Designing a nanobody against GH17692

The target was GH17692, a protein from Drosophila grimshawi, and the sequence used may represent only one of its domains. The site combined a partly hydrophobic helical face, the edge of a strand and a loop rich in acidic residues.

Target sequence: MADQYEVLESLALQESVETEILDKCRQSPNGATNMAELLADKRSHIAMPGIYLMAAMNLCSQGKVRVQQKGQHLTEDASTADNLIITLLN

Starting nanobody: QVQLVESGGGLVQAGGSLRLSCAASGYTSSIRYIGWFRQAPGKEREGVAAMLGGGGGPLYADSVKGRFTISRDKGKNTVYLQMDSLKPEDTATYYCAALVQVVGDDLEAQWGQGTQVTVSS

All structures and outcomes here were predicted by computation, and none was checked in the laboratory. Residues are numbered sequentially along each chain, not by an antibody scheme. Each round made replacements in the current lead, the best nanobody so far.

Round 1 combined L52F, L59F, L99A and D106N. The original residues respectively grazed target L53, rested on target G50, packed against target M57 and hydrogen-bonded to target Q68. The variant was expected to be a weaker binder. F52 reached target A78 and A81, and the other replaced positions kept their partners, but binder F37 and R45 lost contact with target M57 and Q14, which may have outweighed the gains.

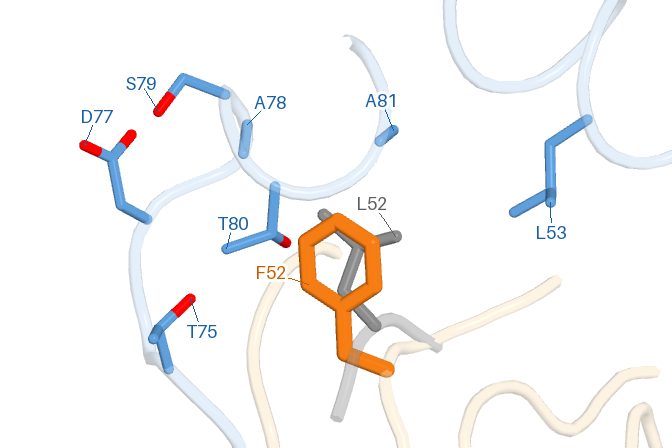
L52F near target L53, A78 and A81, with the old side chain in gray, the new one in orange and target residues in blue. Here and below, any dashes link polar atoms that lie close in one sampled model; some don't hold up in repeat predictions, and the text doesn't count them.

Round 2 tried G35E, L52F, G54T and D106G. Binder G35 had no steady partner, L52 and G54 only brushed the target, and D106 bonded to target Q68. A much weaker binder was expected. The variant could not be placed reliably, so its contacts offered no explanation.

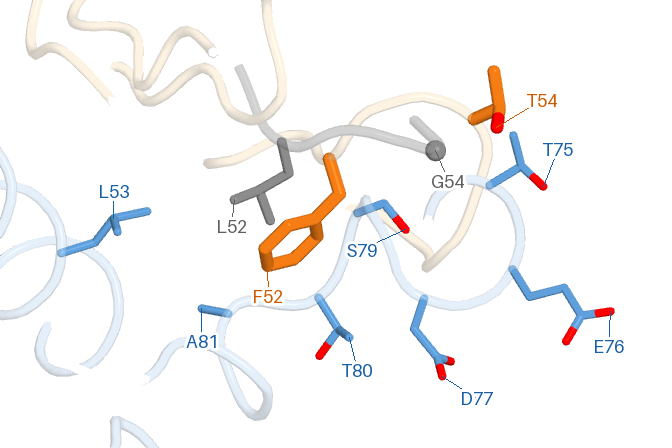
L52F and G54T near target L53, T75, E76 and D77.

Round 3 introduced R32E, G54N, A98V and L107I. Binder R32 had hydrogen-bonded to target Q69 and G71, L107 had paired backbones with target V67, and the others made only glancing contact. This design was expected to bind more weakly. Its binding mode was uncertain, and no one replacement could be blamed.

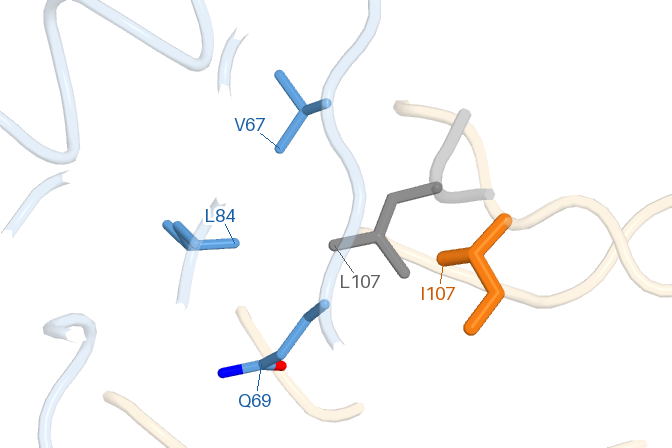
L107I beside target V67, Q69 and L84, with the variant superimposed on the earlier design's pose.

Round 4 made Y33D, G53F, A97G and L107F. Binder Y33 had lain against target L53, Q69 and L84, and L107 against target V67, while G53 and A97 skimmed target E76 and M57. Expected binding was far weaker, with no dependable model of the complex. A charge beside the target's leucines may have contributed.

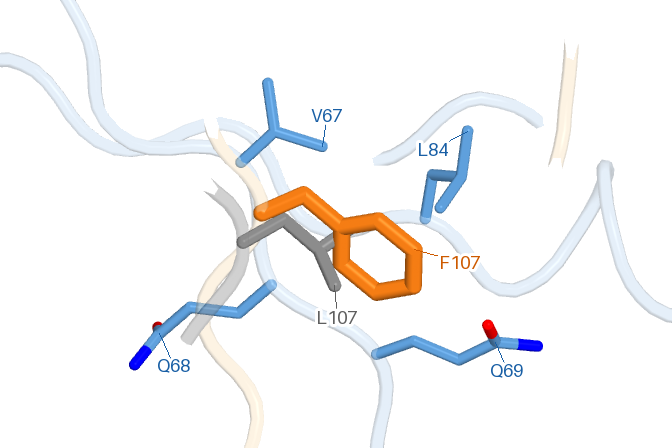
L107F beside target V67, Q68, Q69 and L84.

Round 5 tested L107I alone, at the CDR3 residue that met target V67 through both backbone and side chain. The result was expected to be a much weaker binder and had no trustworthy placement. Isoleucine branches closer to the backbone and may have fitted this spot poorly, although why round 3 suffered less was unclear.

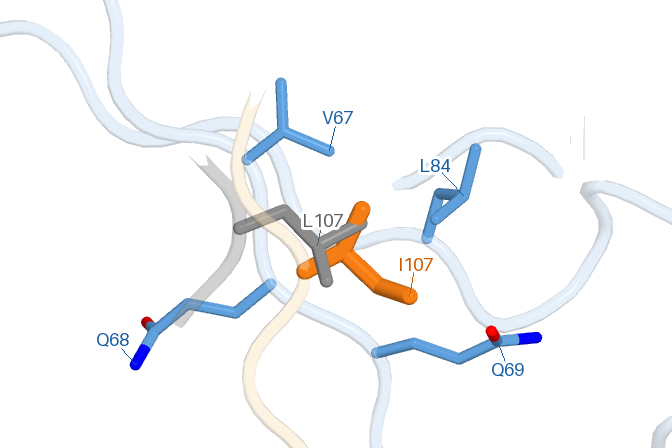
L107I beside target V67, Q68, Q69 and L84.

Round 6 combined Y33V, G53Y, D105Y and D106Y. Binder Y33 had covered target L53 and L84, G53 lay near target E76, and D105 and D106 bonded to target Q69 and Q68. Much weaker binding was expected. No clear arrangement of the complex emerged, leaving the cause unresolved.

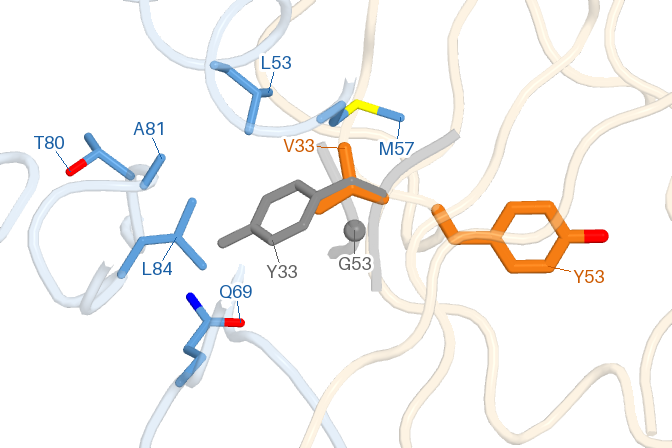
Y33V and G53Y near target L53, Q69 and L84, with the variant overlaid on the earlier design's pose.

Round 7 made L52R in CDR2, where the leucine had scarcely reached target L53. This variant was expected to be a stronger binder and became the current lead. R52 formed a salt bridge with target D82, and binder Y33 gained a hydrogen bond to the same residue, while R32 lost its bond to target Q69. A long polar side chain probably suited the acidic loop better than leucine.

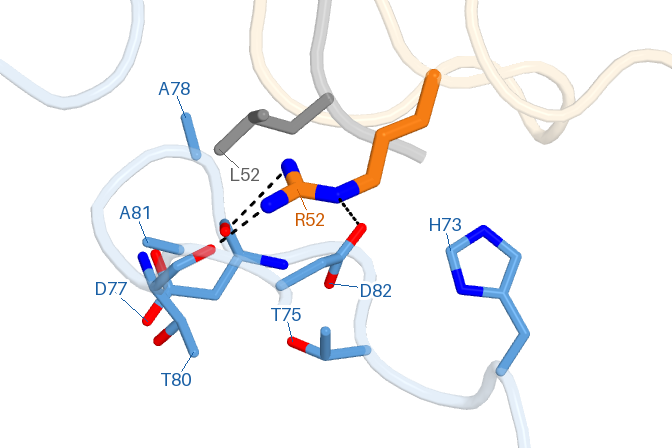
L52R among target D77, A78, A81 and D82.

Round 8 tried G54D at a CDR2 position with no lasting target contact. Expected binding was essentially unchanged, and the replacement was dropped. D54 found no partner either. Binder R52 and Y33 lost their bonds to target D82 but settled against target A78 and A81, perhaps in compensation.

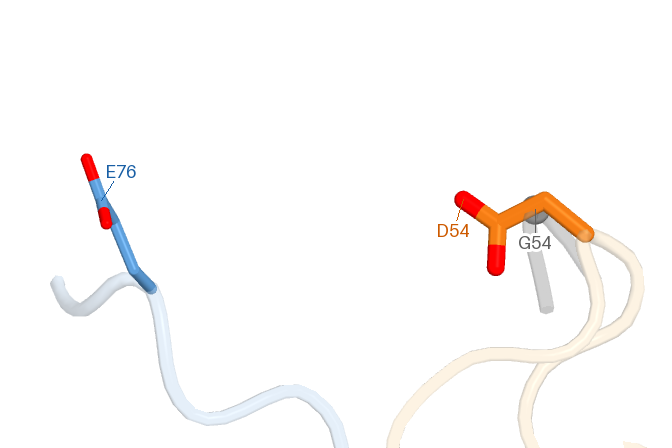
G54D near target E76.

Round 9 introduced R32Q, L59F, A97K and V102I. Binder R32 had rested on target H73 and L59 on target G50, while A97 grazed target M57 and V102 had no steady partner. A stronger binder was expected, and all four replacements entered the current lead. K97 hydrogen-bonded to target N58 and S61, and F59 spanned target G50 and L53, whereas Q32 and I102 made little or no contact. Fuller coverage of the helix was a plausible cause, though this round could not divide the credit.

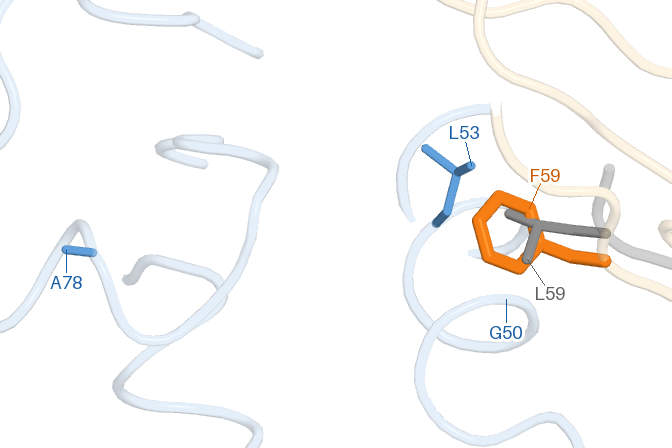
L59F near target G50, L53 and A78.

Round 10 made Y33F, K97R, D105S and A109V. Binder Y33 had bonded to target D82 and K97 to target N58 and S61, while D105 lay against target Q69 and K70, and A109 against target C60 and S61. The variant was expected to be a weaker binder. R97 and S105 preserved their hydrogen bonds, but F33 lacked the hydroxyl needed for target D82, and binder R52 lost its salt bridge. Reduced packing at positions 33, 97 and 105 may also have mattered.

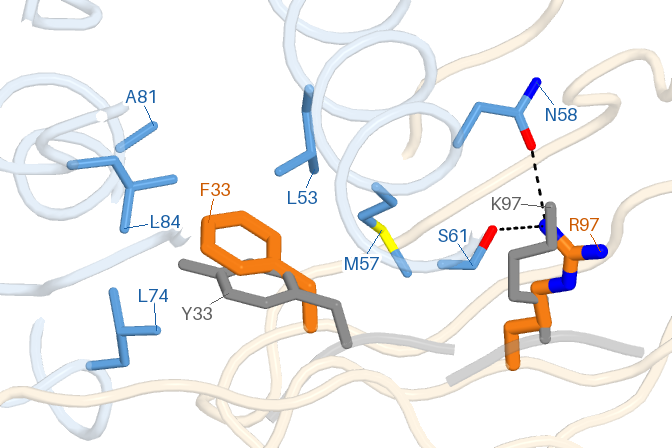
Y33F and K97R near target L53, N58, S61 and A81.

Round 11 tested A50L, where alanine had sat against target M54. It was expected to bind about as well as the current lead and was not kept. L50 also reached target L53 and M57, but binder F59 moved off target L53, suggesting that packing was merely redistributed.

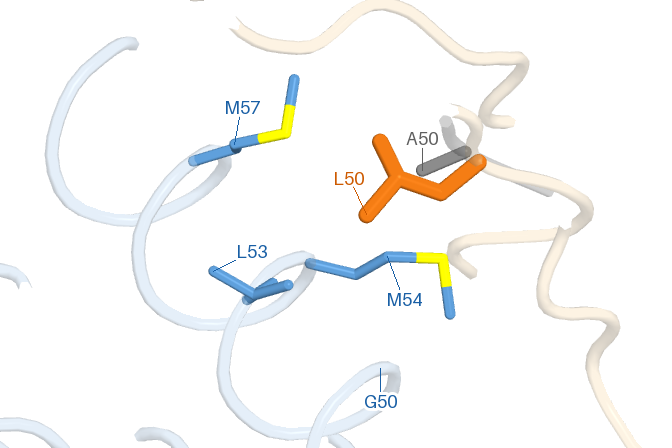
A50L beside target L53, M54 and M57.

Round 12 tried Y33N in CDR1. The tyrosine had packed against target L53, M57 and L84 and bonded to target D82. This single replacement was expected to give a much weaker binder. N33 retained only target L53, and the nanobody shifted on the target. Asparagine was probably too small and polar to fill the space of the ring.

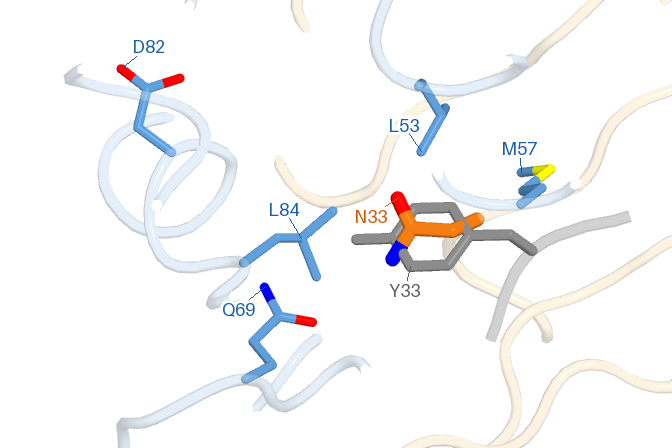
Y33N among target L53, M57, D82 and L84.

Round 13 made the reversal K97A, removing the side chain that bonded to target N58 and S61. Weaker binding was expected. Alanine only skimmed target M57, and binder F37 lost contact with target N58. This isolated a contribution from lysine, most likely its reach to the polar residues of the helix.

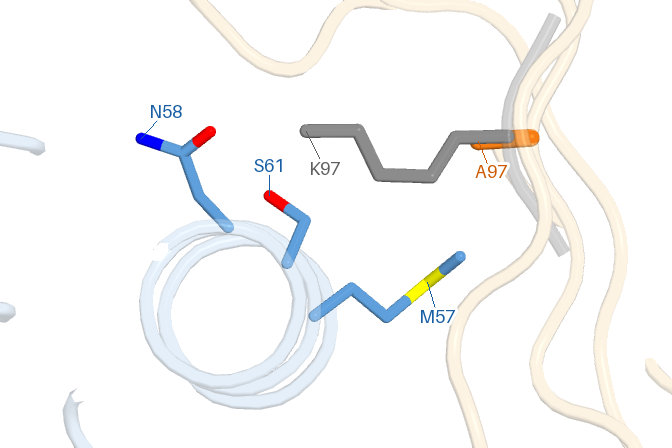
K97A near target M57, N58 and S61.

Round 14 tested D106G, where aspartate had hydrogen-bonded to target Q68. Expected binding held level, and the current lead stayed. Glycine made little contact, but neighboring binder D105 took over the bond to target Q68, which may have covered the loss.

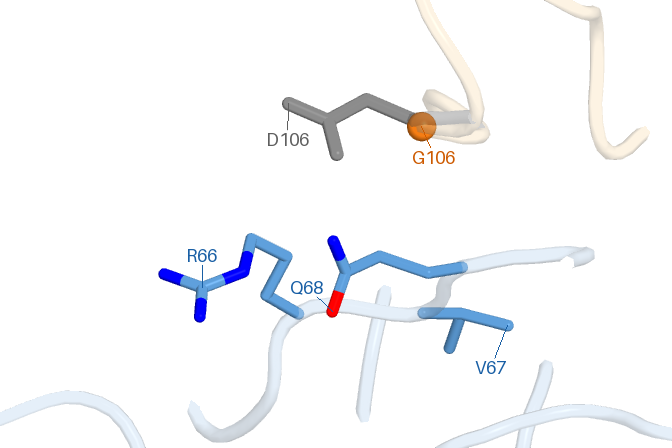
D106G beside target R66, V67 and Q68.

Round 15 combined Y33H, R52F, K97W and A109L. Binder Y33 and R52 had both engaged target D82, while K97 and A109 met the helix around target S61. The design was expected to be a far weaker binder. The nanobody repositioned, with F52 against target L53, M57, A81 and L84, and W97 against target M57. The new hydrophobic packing apparently could not make up for the loss of tyrosine and lysine.

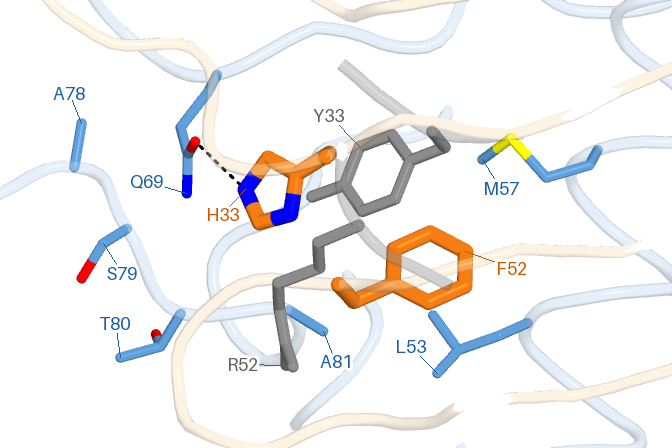
Y33H and R52F near target L53, M57, Q69 and A81.

Round 16 made R52Q, replacing the arginine that formed a salt bridge with target D82. The variant was expected to be a comparable binder and was not adopted. Q52 only brushed the loop, and binder Y33 traded target D82 for target A81, while Q32 bonded to target Q69. The salt bridge therefore seemed dispensable, and the gain in round 7 may have owed more to polarity than to charge.

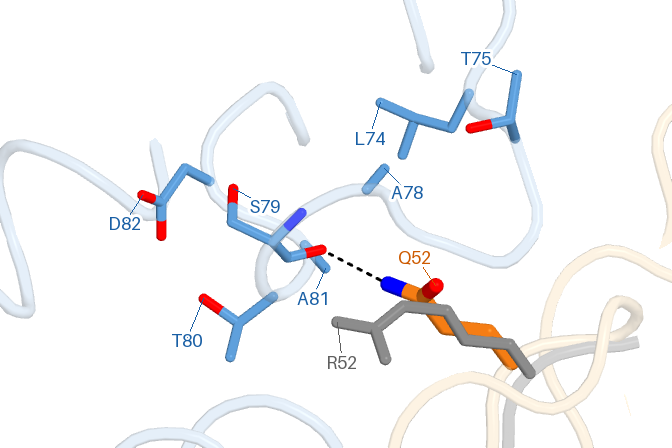
R52Q among target A78, T80, A81 and D82.

Round 17 tried D105Q. The aspartate had paired backbones with target Q69 and lain against target K70. No appreciable change in binding was expected, so D105 stayed. Glutamine kept these contacts and added packing against target Q68, suggesting that the backbone mattered more here than the charge.

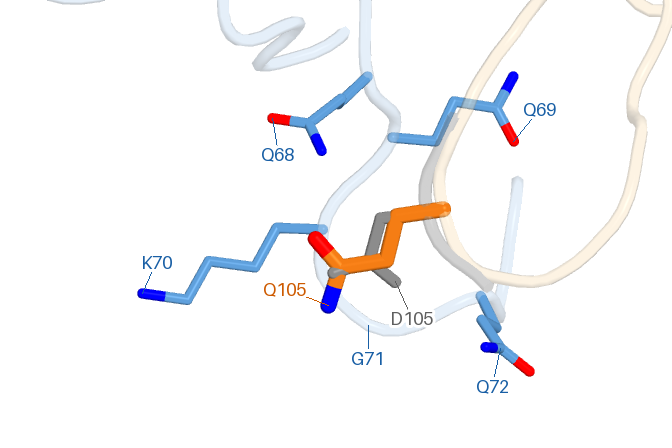
D105Q beside target Q68, Q69 and K70.

Round 18 introduced Q32K, R52D, F59L and K97A. Binder Q32 had grazed target Q69, R52 had paired with target D82, and F59 and K97 had engaged the helix between target G50 and S61. A much weaker binder was expected. The bonds to target D82 and those made by K97 disappeared, and L59 no longer reached target L53. The decline exceeded that for K97A alone, possibly in part because D52 brought negative charge near target E76 and D77.

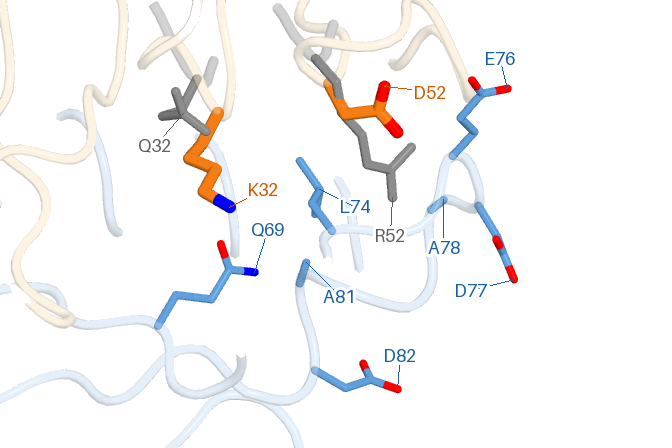
R52D and Q32K near target Q69, E76, D77 and D82.

Round 19 made Y33R, K97Q, A98E and A109Y. Binder Y33 had covered the patch around target L53, A98 had skimmed target M57, and K97 and A109 had contacted target S61. Binding was expected to be far weaker. The complex could not be modelled reliably, though losing the tyrosine and lysine probably contributed.

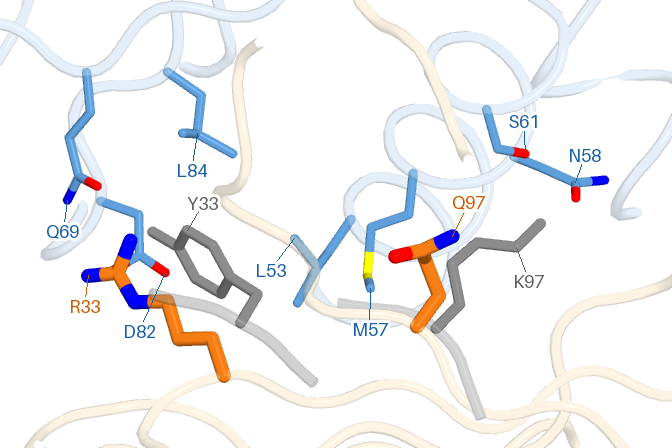
Y33R and K97Q near target L53, N58, S61 and D82, with the variant superimposed on the earlier design's pose.

The best design was the lead from round 9, carrying R32Q, L52R, L59F, A97K and V102I. It was expected to be a much stronger binder than the starting nanobody, and its interface was predicted with moderate confidence.

Final nanobody: QVQLVESGGGLVQAGGSLRLSCAASGYTSSIQYIGWFRQAPGKEREGVAAMRGGGGGPFYADSVKGRFTISRDKGKNTVYLQMDSLKPEDTATYYCKALVQIVGDDLEAQWGQGTQVTVSS

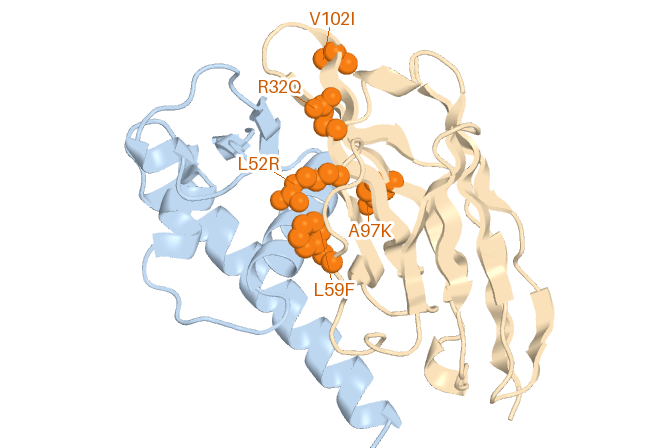
The whole final complex, with the target in pale blue, the binder in pale orange and side chains that differ from the start as orange spheres.

The predictions favored a binder that covered the target's helical face while pairing its CDR3 backbone, at positions 105 and 107, with target Q69 and V67. The clearest side-chain preferences were tyrosine at 33 over target L53, M57 and L84, lysine at 97 reaching target N58 and S61, and leucine at 107 against the strand. Arginine or glutamine suited position 52 beside the acidic loop. Phenylalanine at 59 extended the packing, although its effect was never isolated, and binder F37, L99, A109 and W111 also lay against the helix. Binder positions 50, 54, 105 and 106 each tolerated a replacement without benefit. The predictions argued against a small polar residue at 33, alanine at 97 and isoleucine at 107, and, from combined replacements only, against an acidic or aromatic side chain at 52.